The target is GTP cyclohydrolase 1 from Ecdysozoa, possibly a single domain of it: MTSESGFLSSDSSSEDSDQKIIAYSKKTSNLDNMTAAYSSIISHVGEDVKRQGLLKTPDRAAKAMLYFTKGYEEQLDDILNDAVFDENHDEMVIVRDIEMFSLCEHHLVPFNGKVHIGYIPNKKVLGLSKLARIVEMFSRRLQVQERLTKQIATAMVQAVQPAGVAVVIEAREDPKTREEFLNLINKR

The starting design is a 64-residue minibinder: MKALKRKGGFTVSVAFQSAEGPALFISDDFYKQLDESMKNLSSEDRKKIYEFLEEFLESSEEDQ

Backbone model:
């Protein structure tokens, strides 16, 4: 009848240790809950979640979702710490073809593309790898293309206070699949 | 010149922000709003911004 497995209790003998234990417990609880949620989704689409091909699928799906939503755990200041350099030139900085992968918030469907950034420096420039990291941080969230484009522009202003920044995103949606889906839900 | 374009299977989006202004997203009035946002940039810098943006907007008008 009684089970003692799965119970967690914090000992408050150390504040730093307690904070780390609580943070790890929350993260582990999120993965377990998400795994159970994916098992439930798979079962309710009519599959047998215990068949061999699906035994690990809920765990893999939960881990993938956490990976693609990792941007919520990150902060701009942590990305920027050592990568803002003083420069005394006014030539436009242009970075093209930054890869972008994200999840559309409407249906949790992937979209991907290229990000192009051009800015006019005002005494500060950002290292190229950190610019790509900023794009990644905002892309690894539930997104729409408009918000993603604006968030990257605002993050660049926060990072290096440029005279101006332009952000262009070219994103791929499968137009045939999207068009087909919209046709289906609009028909009687 | 259209502010928002589709190009093959891609959707093109554009945002601009100056140091003290809000982020502007592509709309029908984007270029008017862009001119106002760039008041404090030199003529040379405004030209560089336009040249950067035109690369992506002009290519989306090649549907012939």
């Amino acid at each position: 009848m009684t089970s003692e497995s799965g119970f967690l209790s914090s000992d408050s003998s150390s504040e730093d240790s307690d904070q780390k234990i609580i943070a790890y417990s929350k993260k582990t609880s999120n993965l377990d809950n998400m795994t159970a949620a994916y098992s439930s989704i798979i079962s309710h689409v009519g599959e047998d979640v215990k068949r061999q091909g699906l035994l690990k699928t809920p765990d893999r799906a939960a881990k993938a979702m956490l990976y693609f939503t990792k941007g919520y755990e990150e902060q701009l200041d942590d990305i920027l710490n050592d990568a803002v350099f003083d420069e005394n030139h006014d030539e436009m900085v242009i970075v093209r073809d930054i890869e972008m992968f994200s999840l559309c918030e409407h249906h949790l469907v992937p979209f991907n593309g290229k990000v192009h950034i051009g800015y006019i420096p005002n005494k500060k420039v950002l290292g190229l790898s950190k610019l790509a990291r900023i794009v990644e941080m905002f892309s690894r969230r539930l997104q729409v293309q408009e918000r993603l484009t604006k968030q990257i522009a605002t993050a660049m202003v926060q990072a290096v206070q440029p005279a101006g920044v332009a952000v262009v995103i070219e994103a791929r949606e499968d137009p045939k699949t999207r068009e087909e889906f919209l046709n289906l839900i609009n028909k009687r | 010149m259209k502010a928002l374009k589709r190009k093959g299977g891609f959707t093109v989006s554009v945002a601009f922000q100056s140091a003290e202004g809000p982020a502007l997203f592509i709309s029908d009035d984007f270029y008017k709003q862009l001119d106002e946002s760039m008041k404090n940039l030199s003529s040379e810098d405004r030209k560089k911004i336009y040249e950067f943006l035109e690369e992506f907007l002009e290519s989306s008008e090649e549907d012939q």

The site centers on a target strand, G164 to R172, which pairs backbone to backbone with the binder's second strand. On one side, binder S13, Q17 and F25 meet a target helix spanning Q145 to V157. On the other, the binder's second helix lays F52 across the target's sheet, near M92, I94 and H116. Below, residues numbered 90 or higher belong to the target and the rest to the binder.

All structures and binding effects here, however plausible, are computed predictions rather than measurements. Each mutant is built on and compared with the current lead, initially the starting design.

## Mutant 1

The mutations are V14→F, K48→M, E55→L and F56→I. Originally V14 touches V168, K48 touches M92, E55 forms a salt bridge with R96, and F56 covers H116 and V168. Incorporating all four is predicted to reduce affinity sharply.

F14, M48 and I56 each reach additional target residues, but L55 cannot keep the salt bridge, and F52 loses V168. These losses may outweigh the added packing.

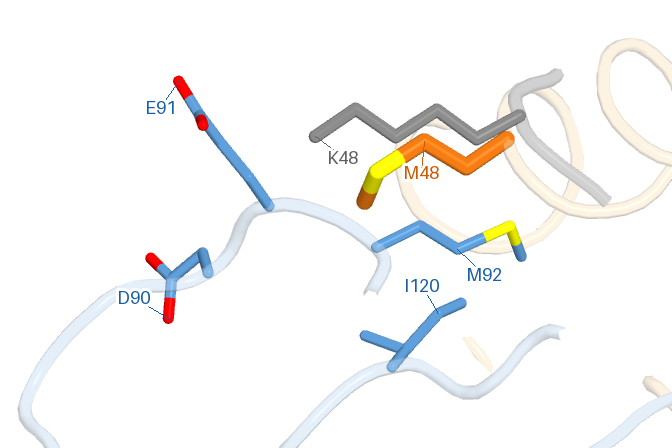
K48→M beside D90, E91, M92 and I120, with the old side chain gray, the new one orange and target residues blue. Each close-up shows one of several predicted models, with close polar atoms joined by dashes; the text counts only contacts that most of the models share.

## Mutant 2

This mutant combines F10→L, A19→M, I49→T and E55→D. F10 lies along E170, A171 and R172, A19 grazes the region around P162, I49 touches I120, and E55 pairs with R96. Predicted affinity following these mutations turns out lower.

L10 loses E170, M19 reaches Q161, and T49 trades I120 for M92. D55 keeps the salt bridge, so reduced packing at 10 and 49 may be responsible.

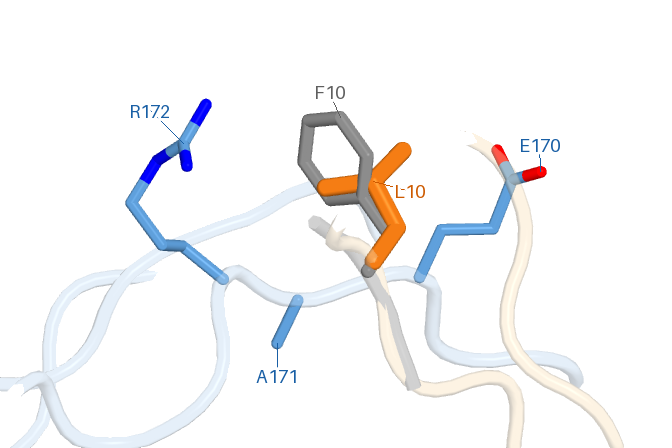
F10→L beside target E170, A171 and R172.

## Mutant 3

S59→R changes a second-helix residue with no stable target contact. This mutation in the binder weakens modelled binding. R59 finds no steady partner either, so the contacts offer no explanation.

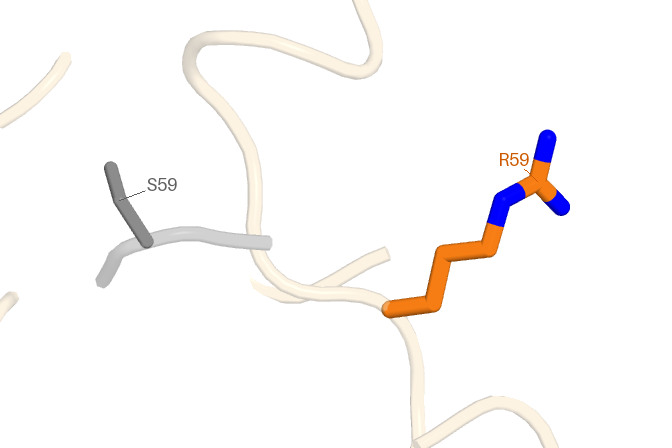
S59→R, with the old binder overlaid on the new pose and no target residue near enough to draw.

## Mutant 4

S13→Y replaces a serine that hydrogen-bonds to Q145 and T149 while its backbone pairs with I169. Introduce it and what you get is a steep decline in predicted binding.

Y13 rests against T149, K150 and A153, and the pose shifts so that its backbone pairs with V167. The ring is probably too large for the serine's niche and pushes the strand out of register.

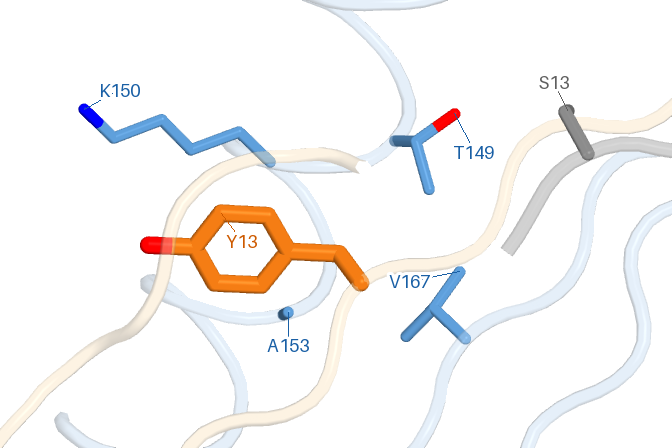
S13→Y near target T149, K150, A153 and V167, with the old binder overlaid on the new pose.

## Mutant 5

Here we have S18→D, F25→V, S43→E and F56→Q. S18 only brushes the target, S43 has no steady contact, F25 touches E146 and K150, and F56 covers H116 and V168. Incorporating them is expected to reduce affinity.

V25 loses K150, Q56 adds R96, and neither D18 nor E43 engages. A15 also leaves K150, suggesting that looser packing on the target helix contributes.

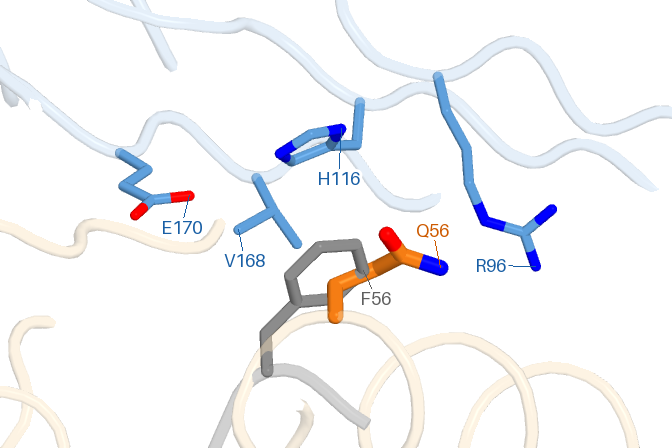
F56→Q among target R96, H116, V168 and E170.

## Mutant 6

E55→F alone replaces the salt-bridge partner of R96. Computed affinity following this mutation turns out lower. F55 and F56 both lean on R96, but aromatic packing apparently does not repay the lost charge pairing.

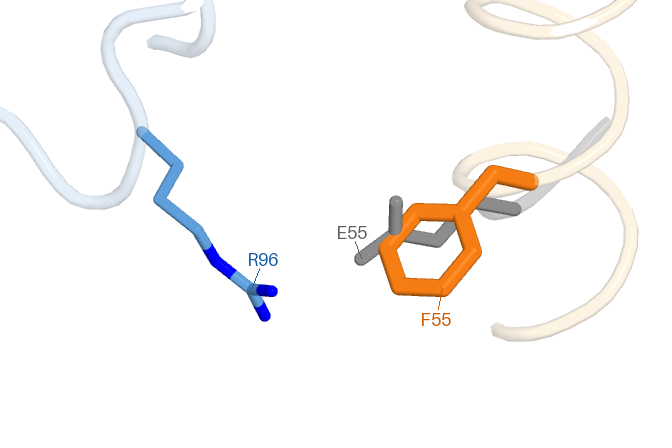
E55→F beside target R96.

## Mutant 7

The mutations are R6→K, Q17→N, F25→L and F56→L. R6 has no steady partner, while Q17 hydrogen-bonds to T154 and pairs with the V165 backbone. F25 touches E146 and K150, and F56 touches H116 and V168. This set greatly weakens predicted binding.

N17 loses T154 and pairs with P162, L25 loses K150, L56 adds R96, and K6 stays free. Strand residues F10, S13 and V14 also lose contacts, so the shorter amide may unsettle the whole strand.

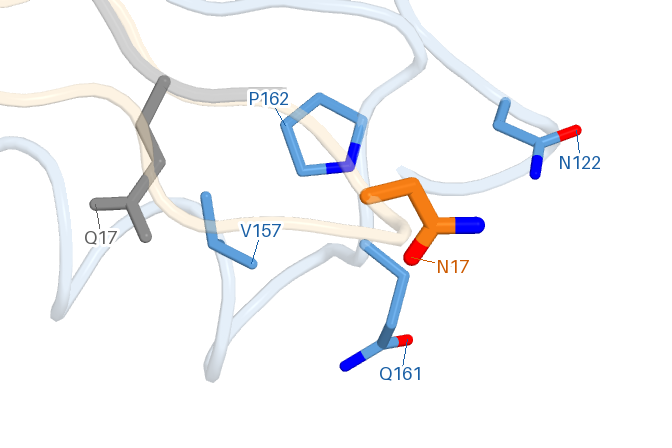
Q17→N near target N122, V157, Q161 and P162, with the old binder overlaid on the new pose.

## Mutant 8

Take V12→T, A15→P, F25→Q and F56→L. V12 grazes the target strand, A15 pairs with V167, F25 meets E146 and K150, and F56 covers H116 and V168. Introduce these and you get a large decline in modelled binding.

No reliable pose emerges. Proline lacks the backbone NH used in strand pairing, which makes P15 the likeliest cause, though it is not tested alone.

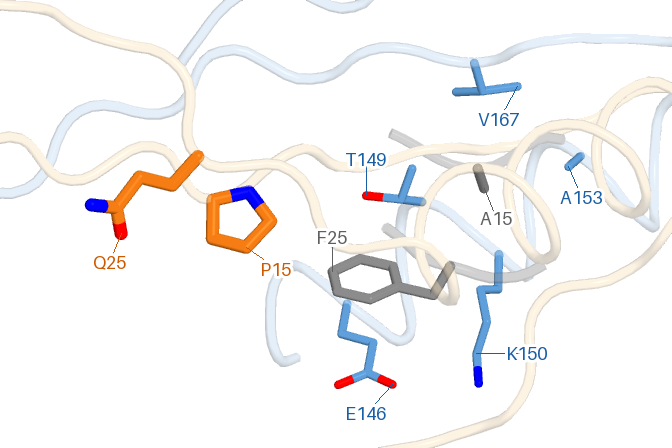
A15→P and F25→Q overlaid on the earlier pose, near target E146, T149, K150, A153 and V167.

## Mutant 9

This mutant carries Q17→N, A19→F, F25→M and D45→E. Beforehand, Q17 bonds to T154 and V165, A19 skims P162, F25 meets E146 and K150, and D45 touches I120. Incorporating the four is predicted to reduce affinity greatly. The binder cannot be placed with confidence, so contacts cannot tell us which mutation matters.

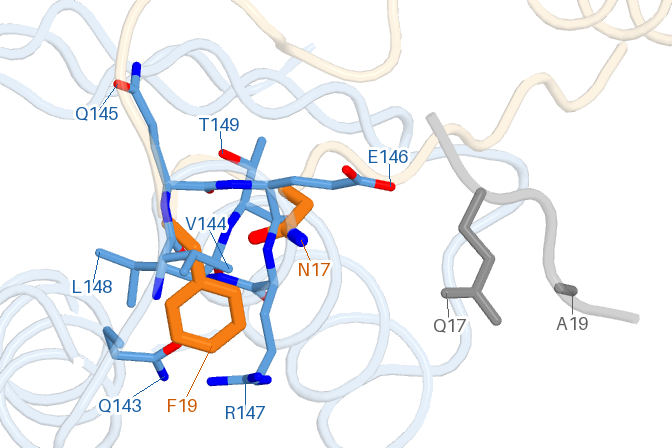
Q17→N and A19→F overlaid on the earlier pose, with target residues Q143 through T149.

## Mutant 10

D45→M changes a short acidic residue resting on I120. Predicted affinity afterward turns out far lower, and the pose is uncertain. Although methionine looks like a natural partner for isoleucine, this position may need a short, polar side chain.

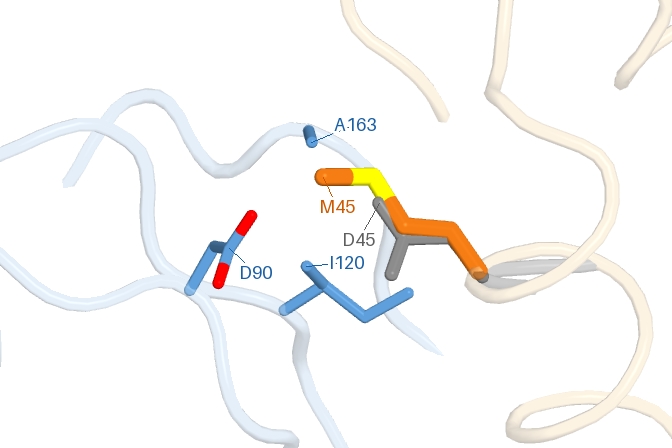
D45→M with target D90, I120 and A163.

## Mutant 11

A23→L enlarges a loop residue that touches K150. This mutation strengthens predicted binding, and the mutant becomes the current lead.

L23 still meets K150 and F25 gains T149, although A15 loses K150 and Q17 loses its hydrogen bonds to T154. Leucine probably covers the lysine's nonpolar stem more fully than alanine does.

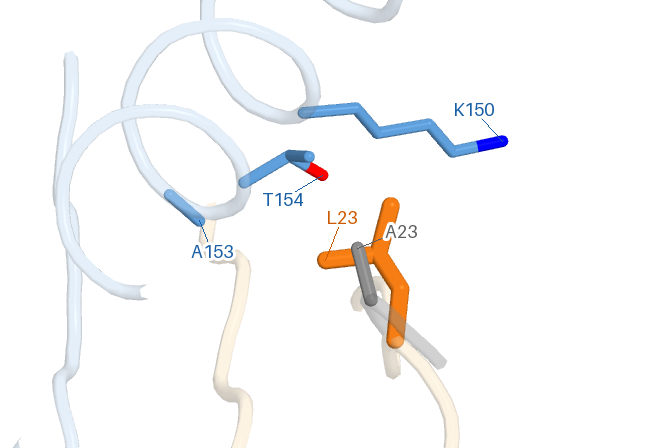
A23→L beside target K150, A153 and T154.

## Mutant 12

With L23 in place, consider A15→G, F25→Y, I49→V and F52→W. A15 and F25 touch the target helix, I49 meets M92 and I120, and F52 spreads across the sheet. Introduce these and the prediction is a steep decline in binding.

Y25 and W52 keep their predecessors' partners, while G15 loses T149 and V49 loses I120. Glycine may loosen the strand, and tryptophan may fit the same surface less well.

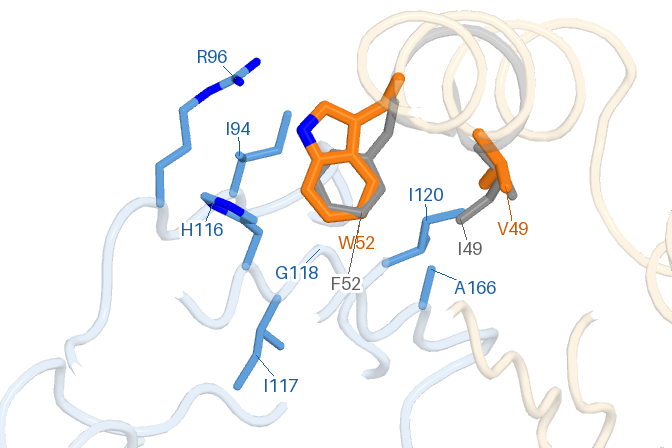
F52→W and I49→V with target I94, R96, H116, I117, G118, I120 and A166.

## Mutant 13

The mutations are K7→P, F25→H, L53→M and E55→N. In the current lead, K7 grazes E170, F25 covers E146, T149 and K150, L53 brushes A166 and V168, and E55 pairs with R96. Incorporating them is expected to reduce affinity sharply.

M53 settles on A166, but P7 is disengaged, H25 keeps only K150, and N55 hardly reaches R96. Lost packing, a lost salt bridge and a proline in the binder's first strand could all contribute.

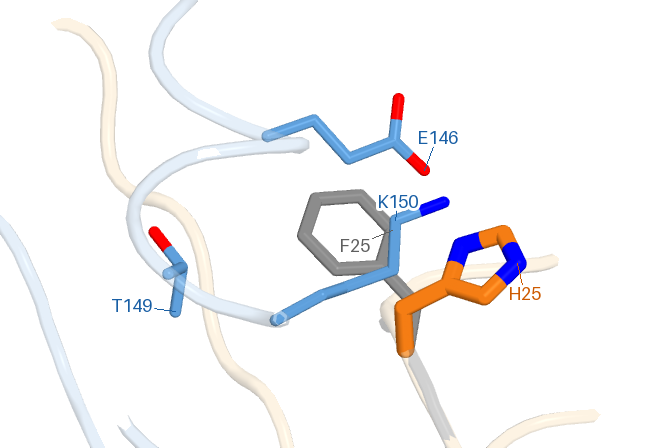
F25→H beside target E146, T149 and K150.

## Mutant 14

S59→R returns, now alongside L23, with the serine still lacking a stable contact. Computed affinity turns out essentially unchanged, and the current lead stays.

R59 again has no partner, and S13 loses its bond to T149. The contacts do not explain why the outcome differs from mutant 3.

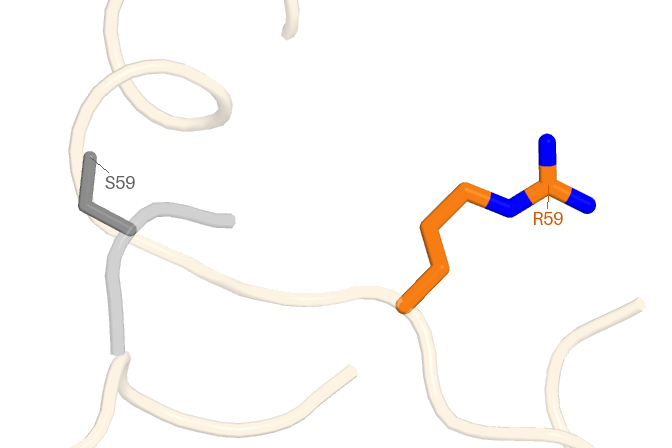
S59→R, with the old binder laid over the new pose and no target residue within drawing range.

## Mutant 15

K48→R alters a residue lying against M92. This conservative swap leaves predicted binding about as it is and is not kept. R48 also lies against M92, suggesting that either long, basic side chain serves.

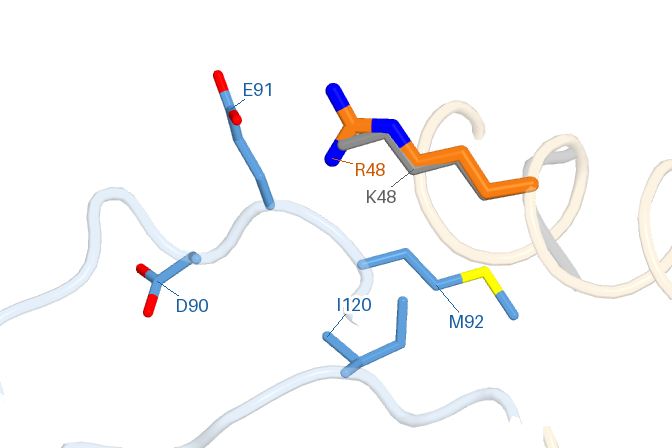
K48→R near target D90, E91, M92 and I120.

## Mutant 16

This mutant combines F10→V, S27→G, F56→E and D63→R. F10 lies along E170, A171 and R172, F56 covers H116 and V168, and S27 and D63 have no steady contacts. Introduce these and what you get is an improvement in predicted binding, so all four pass into the current lead.

E56 keeps the phenylalanine's partners and adds a salt bridge to R96, while R63 forms one with E170. V10 retains E170 and R172, G27 stays free, and Q17 regains a bond to T154. The new charge pairs plausibly drive the gain, but no mutation is isolated.

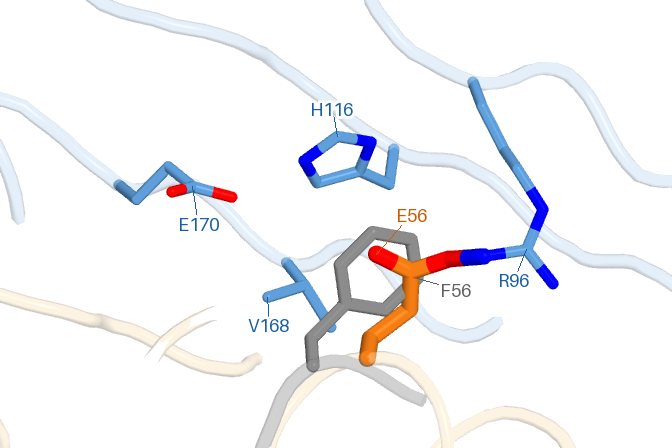
F56→E among target R96, H116, V168 and E170.

## Mutant 17

D45→N removes the charge from a residue touching I120. Incorporating it is predicted not to alter affinity appreciably, and D45 stays.

N45 keeps the I120 contact. Set beside methionine and, less cleanly, glutamate, this suggests that a short, polar shape matters more here than charge.

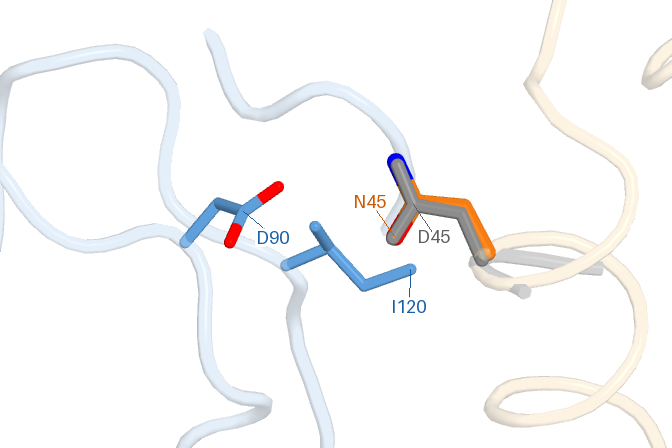
D45→N beside target D90 and I120.

## What the target favors

The best design is mutant 16, which carries F10→V, A23→L, S27→G, F56→E and D63→R. It has a confidently modelled interface and is predicted to bind far better than the start.

Its sequence is: MKALKRKGGVTVSVAFQSAEGPLLFIGDDFYKQLDESMKNLSSEDRKKIYEFLEEELESSEERQ

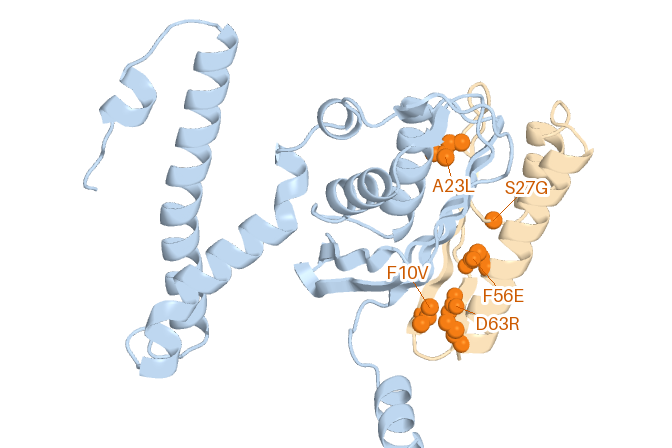
The final complex, with the target pale blue, the binder pale orange and side chains that differ from the start as orange spheres.

The predictions favor a binder strand whose residues 11, 13, 15 and 17 pair in register with target A171, I169, V167 and V165. Position 13 suits a small hydrogen-bonding side chain. Alanine at 15 and glutamine at 17 also appear worth keeping, though that evidence comes from combined mutations. Against the target helix, leucine is preferred to alanine at 23, and every mutant replacing F25 fares worse, always with other mutations present.

Across the target's sheet, the favored design keeps F52 as a broad hydrophobic contact, I49 beside I120, a short polar residue at 45, and lysine or arginine at 48. Complementary charges border this patch: glutamates at 55 and 56 face target R96, and arginine at 63 faces target E170. Of these three, only E55 is supported by a single mutation.

The predictions argue against bulk at 13, a long hydrophobic residue at 45, loss of the acid at 55 and, more tentatively, proline or glycine within the pairing strand.